# Mutations in a minibinder against the itt1 RWD domain

The target is the RWD domain of itt1, an E3 ubiquitin-protein ligase from *Schizosaccharomyces pombe*. The modelled site comprises an exposed strand edge, a neighbouring hydrophobic surface and flanking loops that carry charged and aromatic residues.

Target sequence: DELIALQSIYPEIHLDGNNYGRLNIPVNTESDYFLSFKSPDESTLTDTIVVRHFPDLVMEFFLPEAYPFNSPPTFFLKSSWLPLKQKRVLTSSLIKLWNEIHDCVLFDAIEHVRSIATIA

Starting sequence of the 93-residue binder: SERLELTPAGAAKFLIAYVEDYRNNGSVPASVPTDIRGFLEVLAKRVTSPEDKRILAALFALNDRGVRKGFSDEILDAMYDLLEELEARLRAQ

Modelled complex:
Amino acid sequence: DELIALQSIYPEIHLDGNNYGRLNIPVNTESDYFLSFKSPDESTLTDTIVVRHFPDLVMEFFLPEAYPFNSPPTFFLKSSWLPLKQKRVLTSSLIKLWNEIHDCVLFDAIEHVRSIATIA
Amino acid sequence: SERLELTPAGAAKFLIAYVEDYRNNGSVPASVPTDIRGFLEVLAKRVTSPEDKRILAALFALNDRGVRKGFSDEILDAMYDLLEELEARLRAQ
Repeated sequence: DELIALQSIYPEIHLDGNNYGRLNIPVNTESDYFLSFKSPDESTLTDTIVVRHFPDLVMEFFLPEAYPFNSPPTFFLKSSWLPLKQKRVLTSSLIKLWNEIHDCVLFDAIEHVRSIATIA
Repeated sequence: SERLELTPAGAAKFLIAYVEDYRNNGSVPASVPTDIRGFLEVLAKRVTSPEDKRILAALFALNDRGVRKGFSDEILDAMYDLLEELEARLRAQ
């Protein structure tokens, strides 16, 4: 079924039982990225951290008994760098994909996250 | 895209993620140890407690050793434990 197909497409995927999956999604960085680090003094002191490679975005999913036809998966996105607001927007868009299909959605969901895991 | 603003605990979480990637993938791009050092340098400017300074000194040494001799499981485990301790300490502040 769907999980067997996912394992063929994403050999690195971790599956536990028939209702849980976890996948590390690489983050594409086009160039060096400069993170700002707020100074505790609030003066003009600014620390900058150069990041040339971002850690993977971890995508987890749980499949309720009513999945795929009567319930969407539950998705969690784990990241040390992606703001909570953006994680929630992305998670909501994944549920939207299921609402359009009411069927197996995991390949489409994973590819959606992979396509937007880019740091400009 | 939103501007990223890191707290000291957030920086420690970022470093934990690098170590986890190394464990999960068996390797990371050669730039990652340089990025790790950059995070450690910024954190070293921000920490005030002798304990946090000692943790950072150990992390600098482990990262340098990893560059010279390879990031063994022993080095990665030590970095992970120290980073988890540091993150927890920074979060409590």

The binder lays a short strand alongside target Ser36. Its first helix reaches from target Phe37 to Pro55, and its second covers target Leu35, Ile49 and Val51.

All structures here are predicted, and every binding outcome is computed from them rather than measured. Each step mutates the parent sequence, meaning the best design so far. Target residues are labelled as such, and all others belong to the binder.

## 1. p.Pro8Tyr

Pro8, at the start of the first helix, only grazes target Phe37. In summary, p.Pro8Tyr is a large predicted improvement and enters the parent sequence. Tyr8 rests against target Phe37 and hydrogen-bonds to target Thr46 and Asp47. The gain may come from these contacts, from removing proline's backbone constraint, or from both.

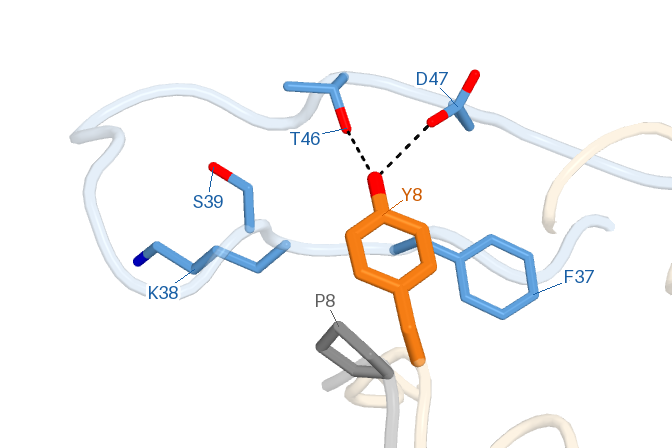
The p.Pro8Tyr site, with the old side chain in gray, the new one in orange, and target Phe37, Lys38, Ser39, Thr46 and Asp47 in blue. Only one of the repeated predictions is pictured each time, with dashes for its possible hydrogen bonds; the discussion ignores those that don't recur across predictions.

## 2. p.Asn25Lys

Loop residue Asn25 makes marginal contact with target Asp56. The p.Asn25Lys variant is predicted to bind about as well as the parent sequence, which is kept. Lys25 forms a salt bridge with target Asp56, while Asp21 loses its packing there. The charge pair may only repay the cost of displacing water and ordering a flexible side chain.

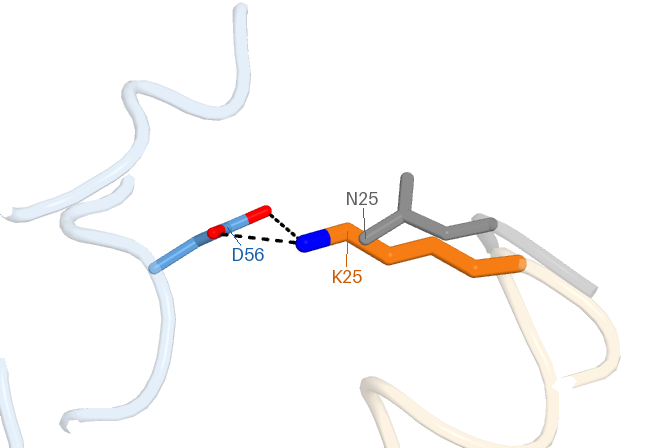
Mutation p.Asn25Lys beside target Asp56.

## 3. p.Leu6Val and p.Asn25Lys

Strand residue Leu6 contacts target Leu35 and Phe37 and shares backbone hydrogen bonds with target Ser36 and Lys38. Asn25 lies just within reach of target Asp56. Relative to the parent sequence, the pair is predicted to disfavor complex formation and is dropped. Val6 keeps leucine's partners and Lys25 forms its salt bridge, but Leu4 loses target Tyr33. Since p.Asn25Lys alone is neutral, the cost probably involves valine in this particular combination.

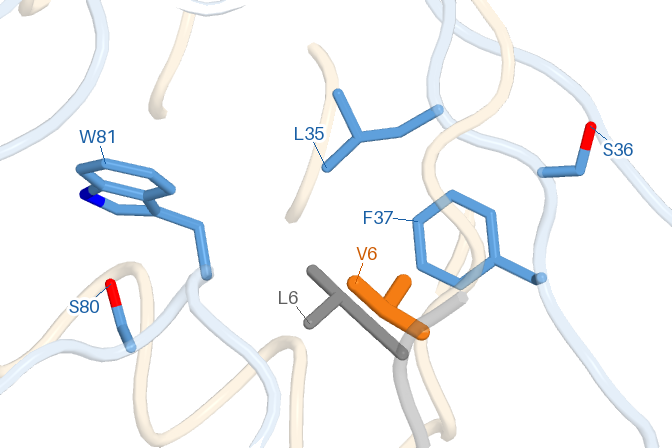
Mutation p.Leu6Val with target Leu35, Ser36, Phe37, Ser80 and Trp81.

## 4. p.Phe39Ile

Phe39, in the second helix, spans target Leu35, Phe37, Ile49 and Val51. The mutation amounts to a predicted setback and is not kept. Ile39 reaches only target Leu35 and Phe37, and contacts near the binder's N-terminus rearrange. Reduced hydrophobic coverage may be the cost in this background.

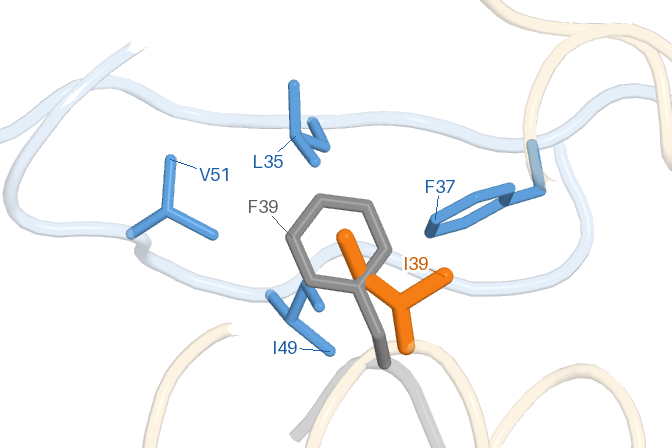
Mutation p.Phe39Ile with target Leu35, Phe37, Ile49 and Val51.

## 5. p.Arg3Tyr

Arg3, in the strand, brushes target Tyr33 and Ser36. For the p.Arg3Tyr variant, modelled binding is worse, so the parent sequence stands. Tyr3 lies against target Phe34, but Leu4 loses target Tyr33 and Leu6 loses target Leu35. Accommodating the ring appears to disturb packing along the strand.

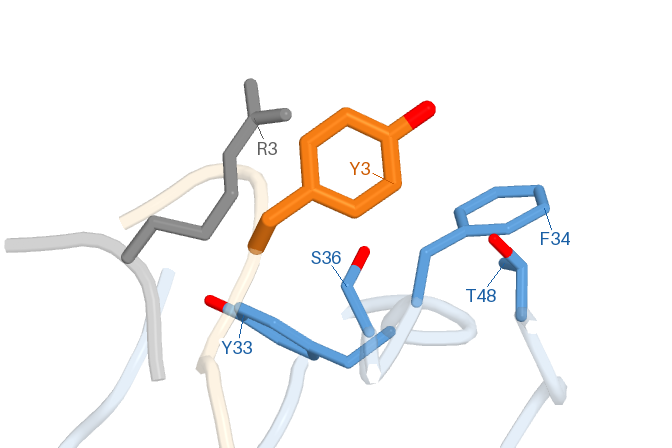
Mutation p.Arg3Tyr with target Tyr33, Phe34, Ser36 and Thr48.

## 6. p.Leu6Val and p.Phe14Met

Leu6 sits against target Leu35 and Phe37, while Phe14, in the first helix, contacts target Leu35, Val51, Phe54, Pro55 and Trp81. The pair seems to leave predicted complex formation unaffected and is not adopted. Val6 preserves the strand pairing, and Met14 exchanges target Val51 for target Ser80. Flexible, nonpolar methionine plausibly fills much of the space the ring occupied.

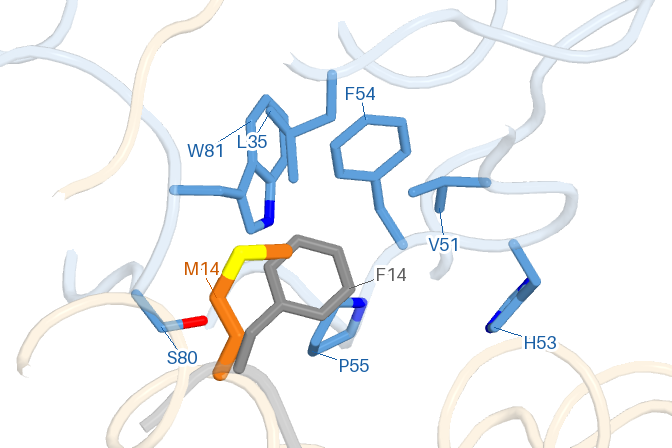
Mutation p.Phe14Met amid target Leu35, Val51, Phe54, Pro55, Ser80 and Trp81.

## 7. p.Tyr8Ser and p.Phe14Met

Tyr8 engages target Phe37, Thr46 and Asp47, and Phe14 occupies the patch around target Phe54. The computed result is a neutral change, and the parent sequence stays. Ser8 has no stable target contact, while Met14 touches target Phe54, Pro55, Ser80 and Trp81. The contacts do not explain this tolerance, which suggests that tyrosine's interactions are not always required.

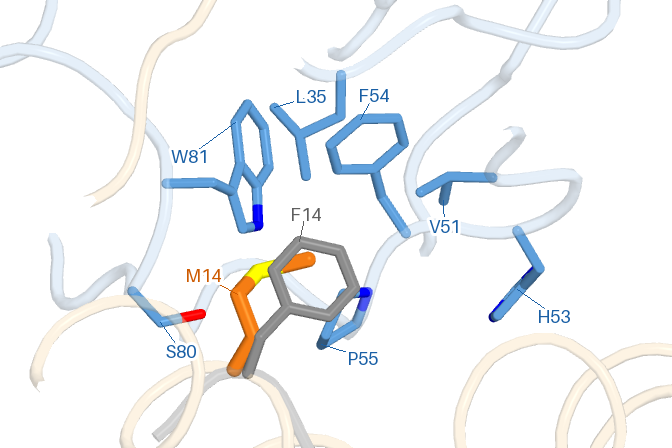
Mutation p.Phe14Met near target Phe54, Pro55, Ser80 and Trp81.

## 8. p.Glu5Ile and p.Phe39Ile

Strand residue Glu5 touches target Leu45, and Phe39 covers target Leu35, Phe37, Ile49 and Val51. This variant is expected to bind much like the parent sequence and is not carried forward. Ile5 keeps target Leu45, while Ile39 again loses target Ile49 and Val51. Comparison with step 4 suggests that Ile5 offsets the loss, perhaps because β-branched residues suit strands.

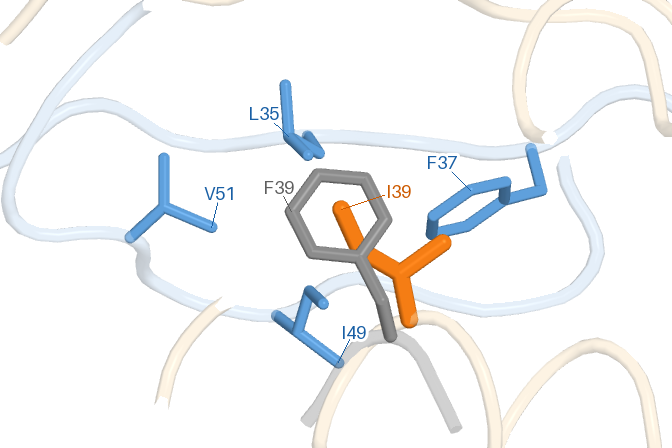
Mutation p.Phe39Ile facing target Leu35, Phe37, Ile49 and Val51.

## 9. p.Glu2Arg and p.Leu6Val

Glu2, just before the strand, skims target Tyr33, and Leu6 contacts target Leu35 and Phe37. Relative to the parent sequence, the pair is predicted to favor complex formation, and both mutations are adopted. Arg2 lies against target Tyr33, Arg2 and Leu4 form backbone hydrogen bonds with target Phe34, and Val6 retains leucine's contacts. Longer strand pairing is a likely contributor, although neither mutation is tested alone.

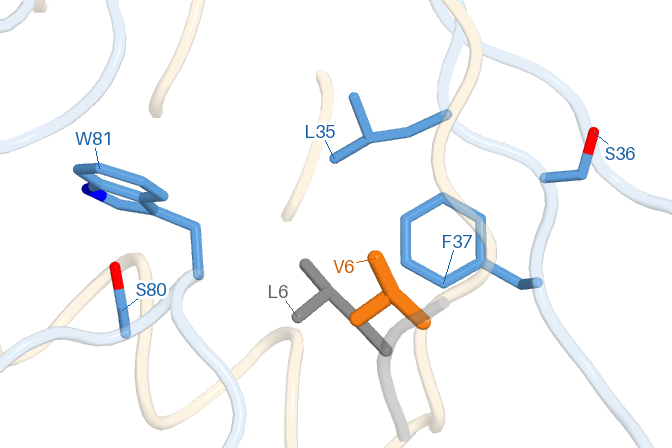
Mutation p.Leu6Val beside target Leu35, Ser36, Phe37, Ser80 and Trp81.

## 10. p.Val6Ile and p.Tyr8Asp

Val6 touches target Leu35 and Phe37. Tyr8 now rests on target Phe37, Lys38 and Ser39 and hydrogen-bonds to target Asp47. The pair is a large predicted setback and is discarded. Ile6 keeps valine's contacts, whereas Asp8 scarcely reaches target Phe37. Given the tolerance of serine in step 7, lost packing seems an incomplete explanation, and negative charge near target Asp47 may add a penalty.

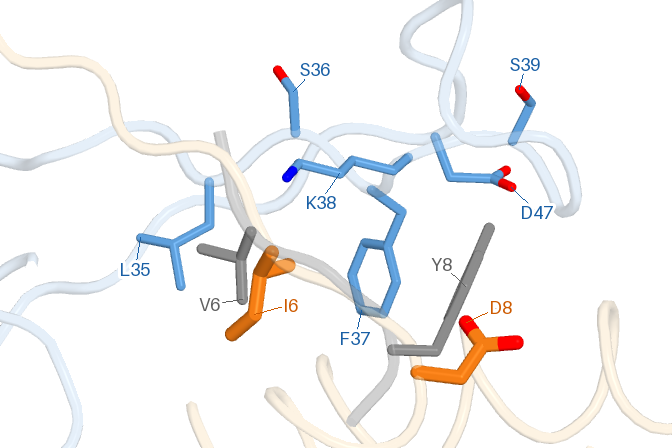
Mutations p.Val6Ile and p.Tyr8Asp with target Leu35 through Ser39 and Asp47.

## 11. p.Gly10Glu

Gly10, in the first helix, has no persistent target contact. For the p.Gly10Glu variant, predicted binding is worse, and glycine stays. Glu10 only grazes target Lys38, while Leu4 loses target Leu35 and Tyr8 loses target Ser39 and Asp47. The added side chain may shift its neighbours without supplying a firm interaction of its own.

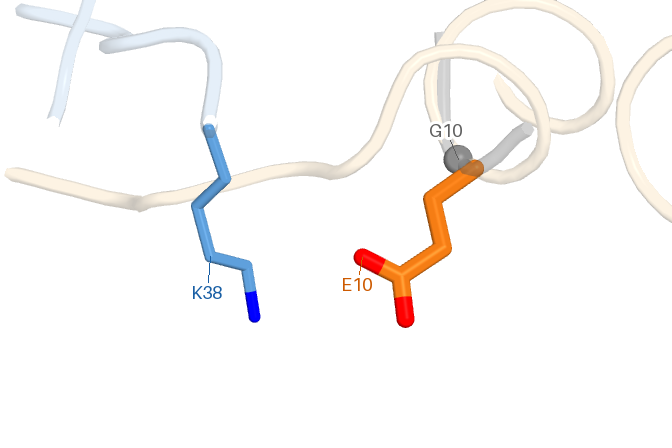
Mutation p.Gly10Glu beside target Lys38.

## 12. p.Tyr8Asn and p.Asn25Lys

Tyr8 contacts target Phe37, Lys38, Ser39 and Asp47, while Asn25 now has no steady partner on the target. The pair is predicted to strongly disfavor complex formation and is rejected. Lys25 bridges to target Asp56, but Asn8 hardly meets target Phe37, and Arg2 loses its pairing with target Phe34. Because p.Asn25Lys is neutral in an earlier background, Asn8 is the likelier cause, implying that charge is not the only liability there.

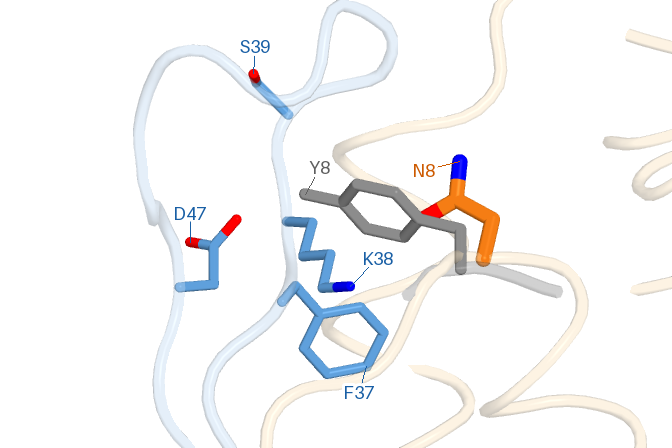
Mutation p.Tyr8Asn with target Phe37, Lys38, Ser39 and Asp47.

## 13. p.Val6Ile and p.Ala17Gly

Val6 contacts target Leu35 and Phe37, and Ala17, in the first helix, leans on target Pro55. The computed result is a setback, so neither mutation is kept. Ile6 has the same partners as valine, while Gly17 only skims target Pro55 and Ser80. Extra bulk in the strand or a more flexible helix could contribute, but this step cannot separate them.

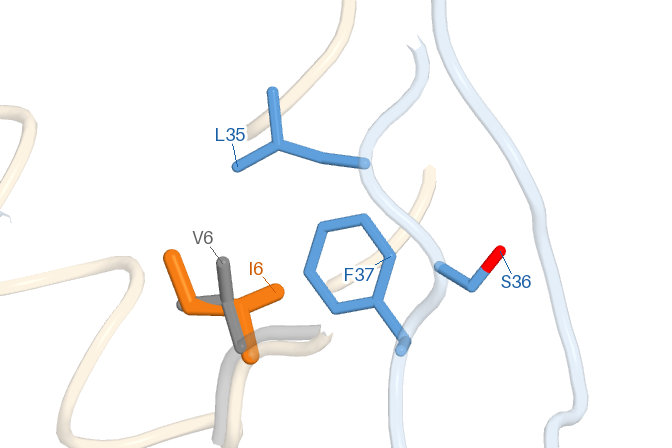
Mutation p.Val6Ile with target Leu35, Ser36 and Phe37.

## 14. p.Ser27His and p.Asp35Ile

Loop residue Ser27 hydrogen-bonds to target His53 and Asp56. Asp35, in the second helix, touches target Val51 and Arg52 and hydrogen-bonds to the backbone of target Arg52 and His53. The variant is modelled to bind about equally well, leaving the parent sequence in place. His27 keeps the loop's backbone hydrogen bonds and adds packing against target His53, whereas Ile35 retains only a glancing contact with that residue. A gain and a loss may cancel.

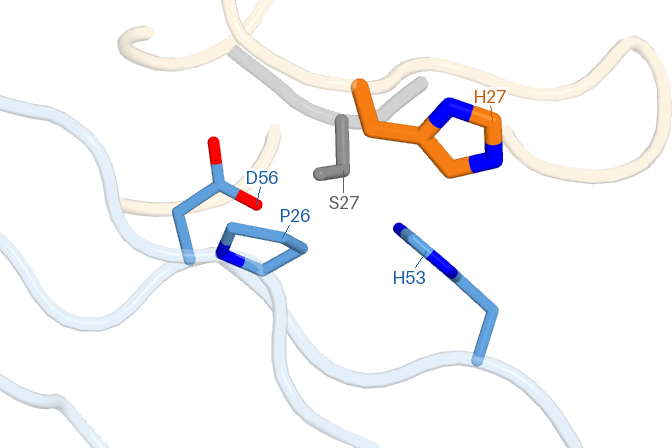
Mutation p.Ser27His with target Pro26, His53 and Asp56.

## 15. p.Val6Thr and p.Val42Trp

Val6 contacts target Leu35 and Phe37, and Val42, in the second helix, contacts target Phe37 and Asp47. Relative to the parent sequence, the pair strongly disfavors predicted complex formation and is dropped. The binder cannot be placed reliably, so no new contacts can be assigned. A polar threonine or a bulky tryptophan could each disrupt packing around target Phe37.

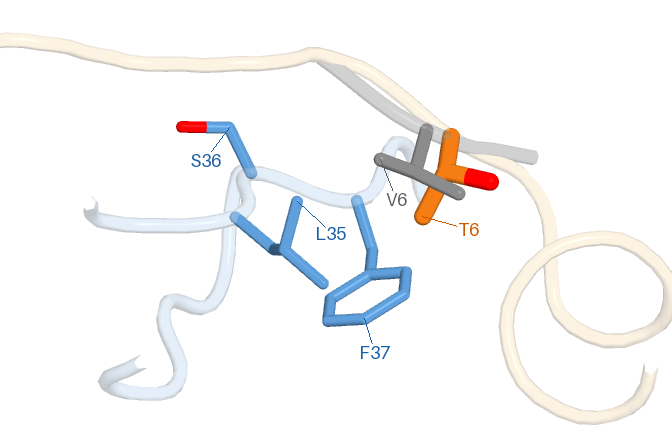
Mutation p.Val6Thr with target Leu35, Ser36 and Phe37.

## 16. p.Ala17Gly and p.Phe39Ile

Ala17 touches target Pro55, and Phe39 spans target Leu35, Phe37, Ile49 and Val51. In summary, the pair is a slight predicted improvement and joins the parent sequence. Gly17 makes little contact and Ile39 keeps only target Leu35 and Phe37, while Glu5, Thr7 and Tyr8 gain target Lys38, Glu42 and Pro40, respectively. The smaller residues may let the binder settle differently, though the contacts do not clearly explain the contrast with steps 4 and 13.

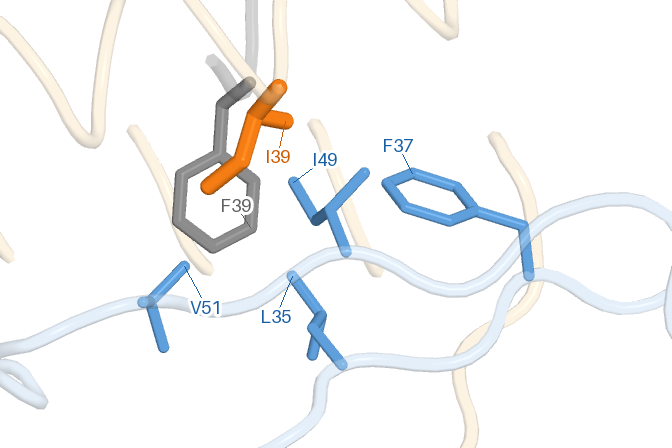
Mutation p.Phe39Ile near target Leu35, Phe37, Ile49 and Val51.

## 17. p.Ser27Asn

The backbone of Ser27 hydrogen-bonds to target His53 and Asp56. For the p.Ser27Asn variant, predicted binding is essentially unchanged, and serine stays. Asn27 has no lasting target contact, but Asn25 gains a hydrogen bond to target Asp56. The loop seems able to trade one polar contact for another.

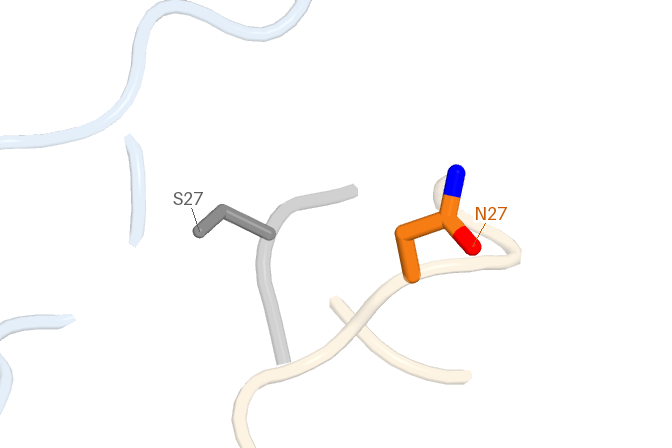
Mutation p.Ser27Asn, with the old binder laid onto the new pose and no target residue close enough to draw.

## 18. p.Arg2Phe and p.Asp35Trp

Arg2 lies against and hydrogen-bonds to target Tyr33 and pairs with target Phe34. Asp35 touches target Val51 and bonds to the backbone of target Arg52 and His53. The pair is predicted to disfavor complex formation and is not adopted. Phe2 keeps the strand pairing and contacts target Tyr33, Phe54 and Trp81, while Trp35 rests on target Val51 and Arg52. The new packing may fail to repay the hydrogen bonds lost at both positions.

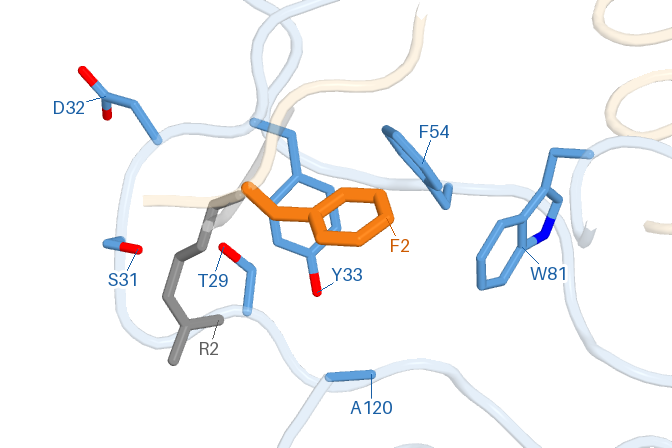
Mutation p.Arg2Phe among target residues including Tyr33, Phe54 and Trp81.

## The final design and what the target wants

The best design is the variant from step 16, carrying p.Glu2Arg, p.Leu6Val, p.Pro8Tyr, p.Ala17Gly and p.Phe39Ile. It is predicted to bind far better than the starting sequence, and its interface is modelled with confidence.

Final sequence: SRRLEVTYAGAAKFLIGYVEDYRNNGSVPASVPTDIRGILEVLAKRVTSPEDKRILAALFALNDRGVRKGFSDEILDAMYDLLEELEARLRAQ

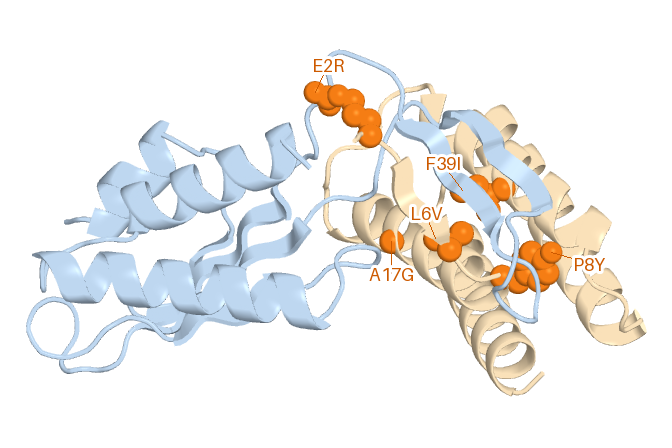
The final complex, with the target in pale blue, the binder in pale orange and side chains that differ from the start as orange spheres.

The predictions favor a binder whose residues 2 to 6 pair with the backbone of target Phe34, Ser36 and Lys38. Arg2 lies against target Tyr33, and aliphatic side chains at positions 4 and 6 cover target Leu35. Around target Phe37, the preferred arrangement combines Tyr8 with compact nonpolar residues at positions 6, 11 and 42. Replacing Pro8 with tyrosine gives the clearest single gain, although serine is tolerated alongside Met14.

Near target Phe54, Pro55 and Trp81, the predictions accept phenylalanine or methionine at position 14. Tyr18 and Asp35 hydrogen-bond to the adjoining target backbone, and Lys45 and Arg46 complement target Asp47, though of these only Asp35 is varied. The choice of phenylalanine or isoleucine at position 39 depends on the rest of the sequence.

The predictions disfavor Tyr3 and Glu10, as well as the tested combinations containing Asp8, Asn8 or Ile6, Thr6 with Trp42, and Phe2 with Trp35. An added salt bridge at loop position 25 brings no predicted benefit, so a new contact is best judged together with what shifts elsewhere in the interface.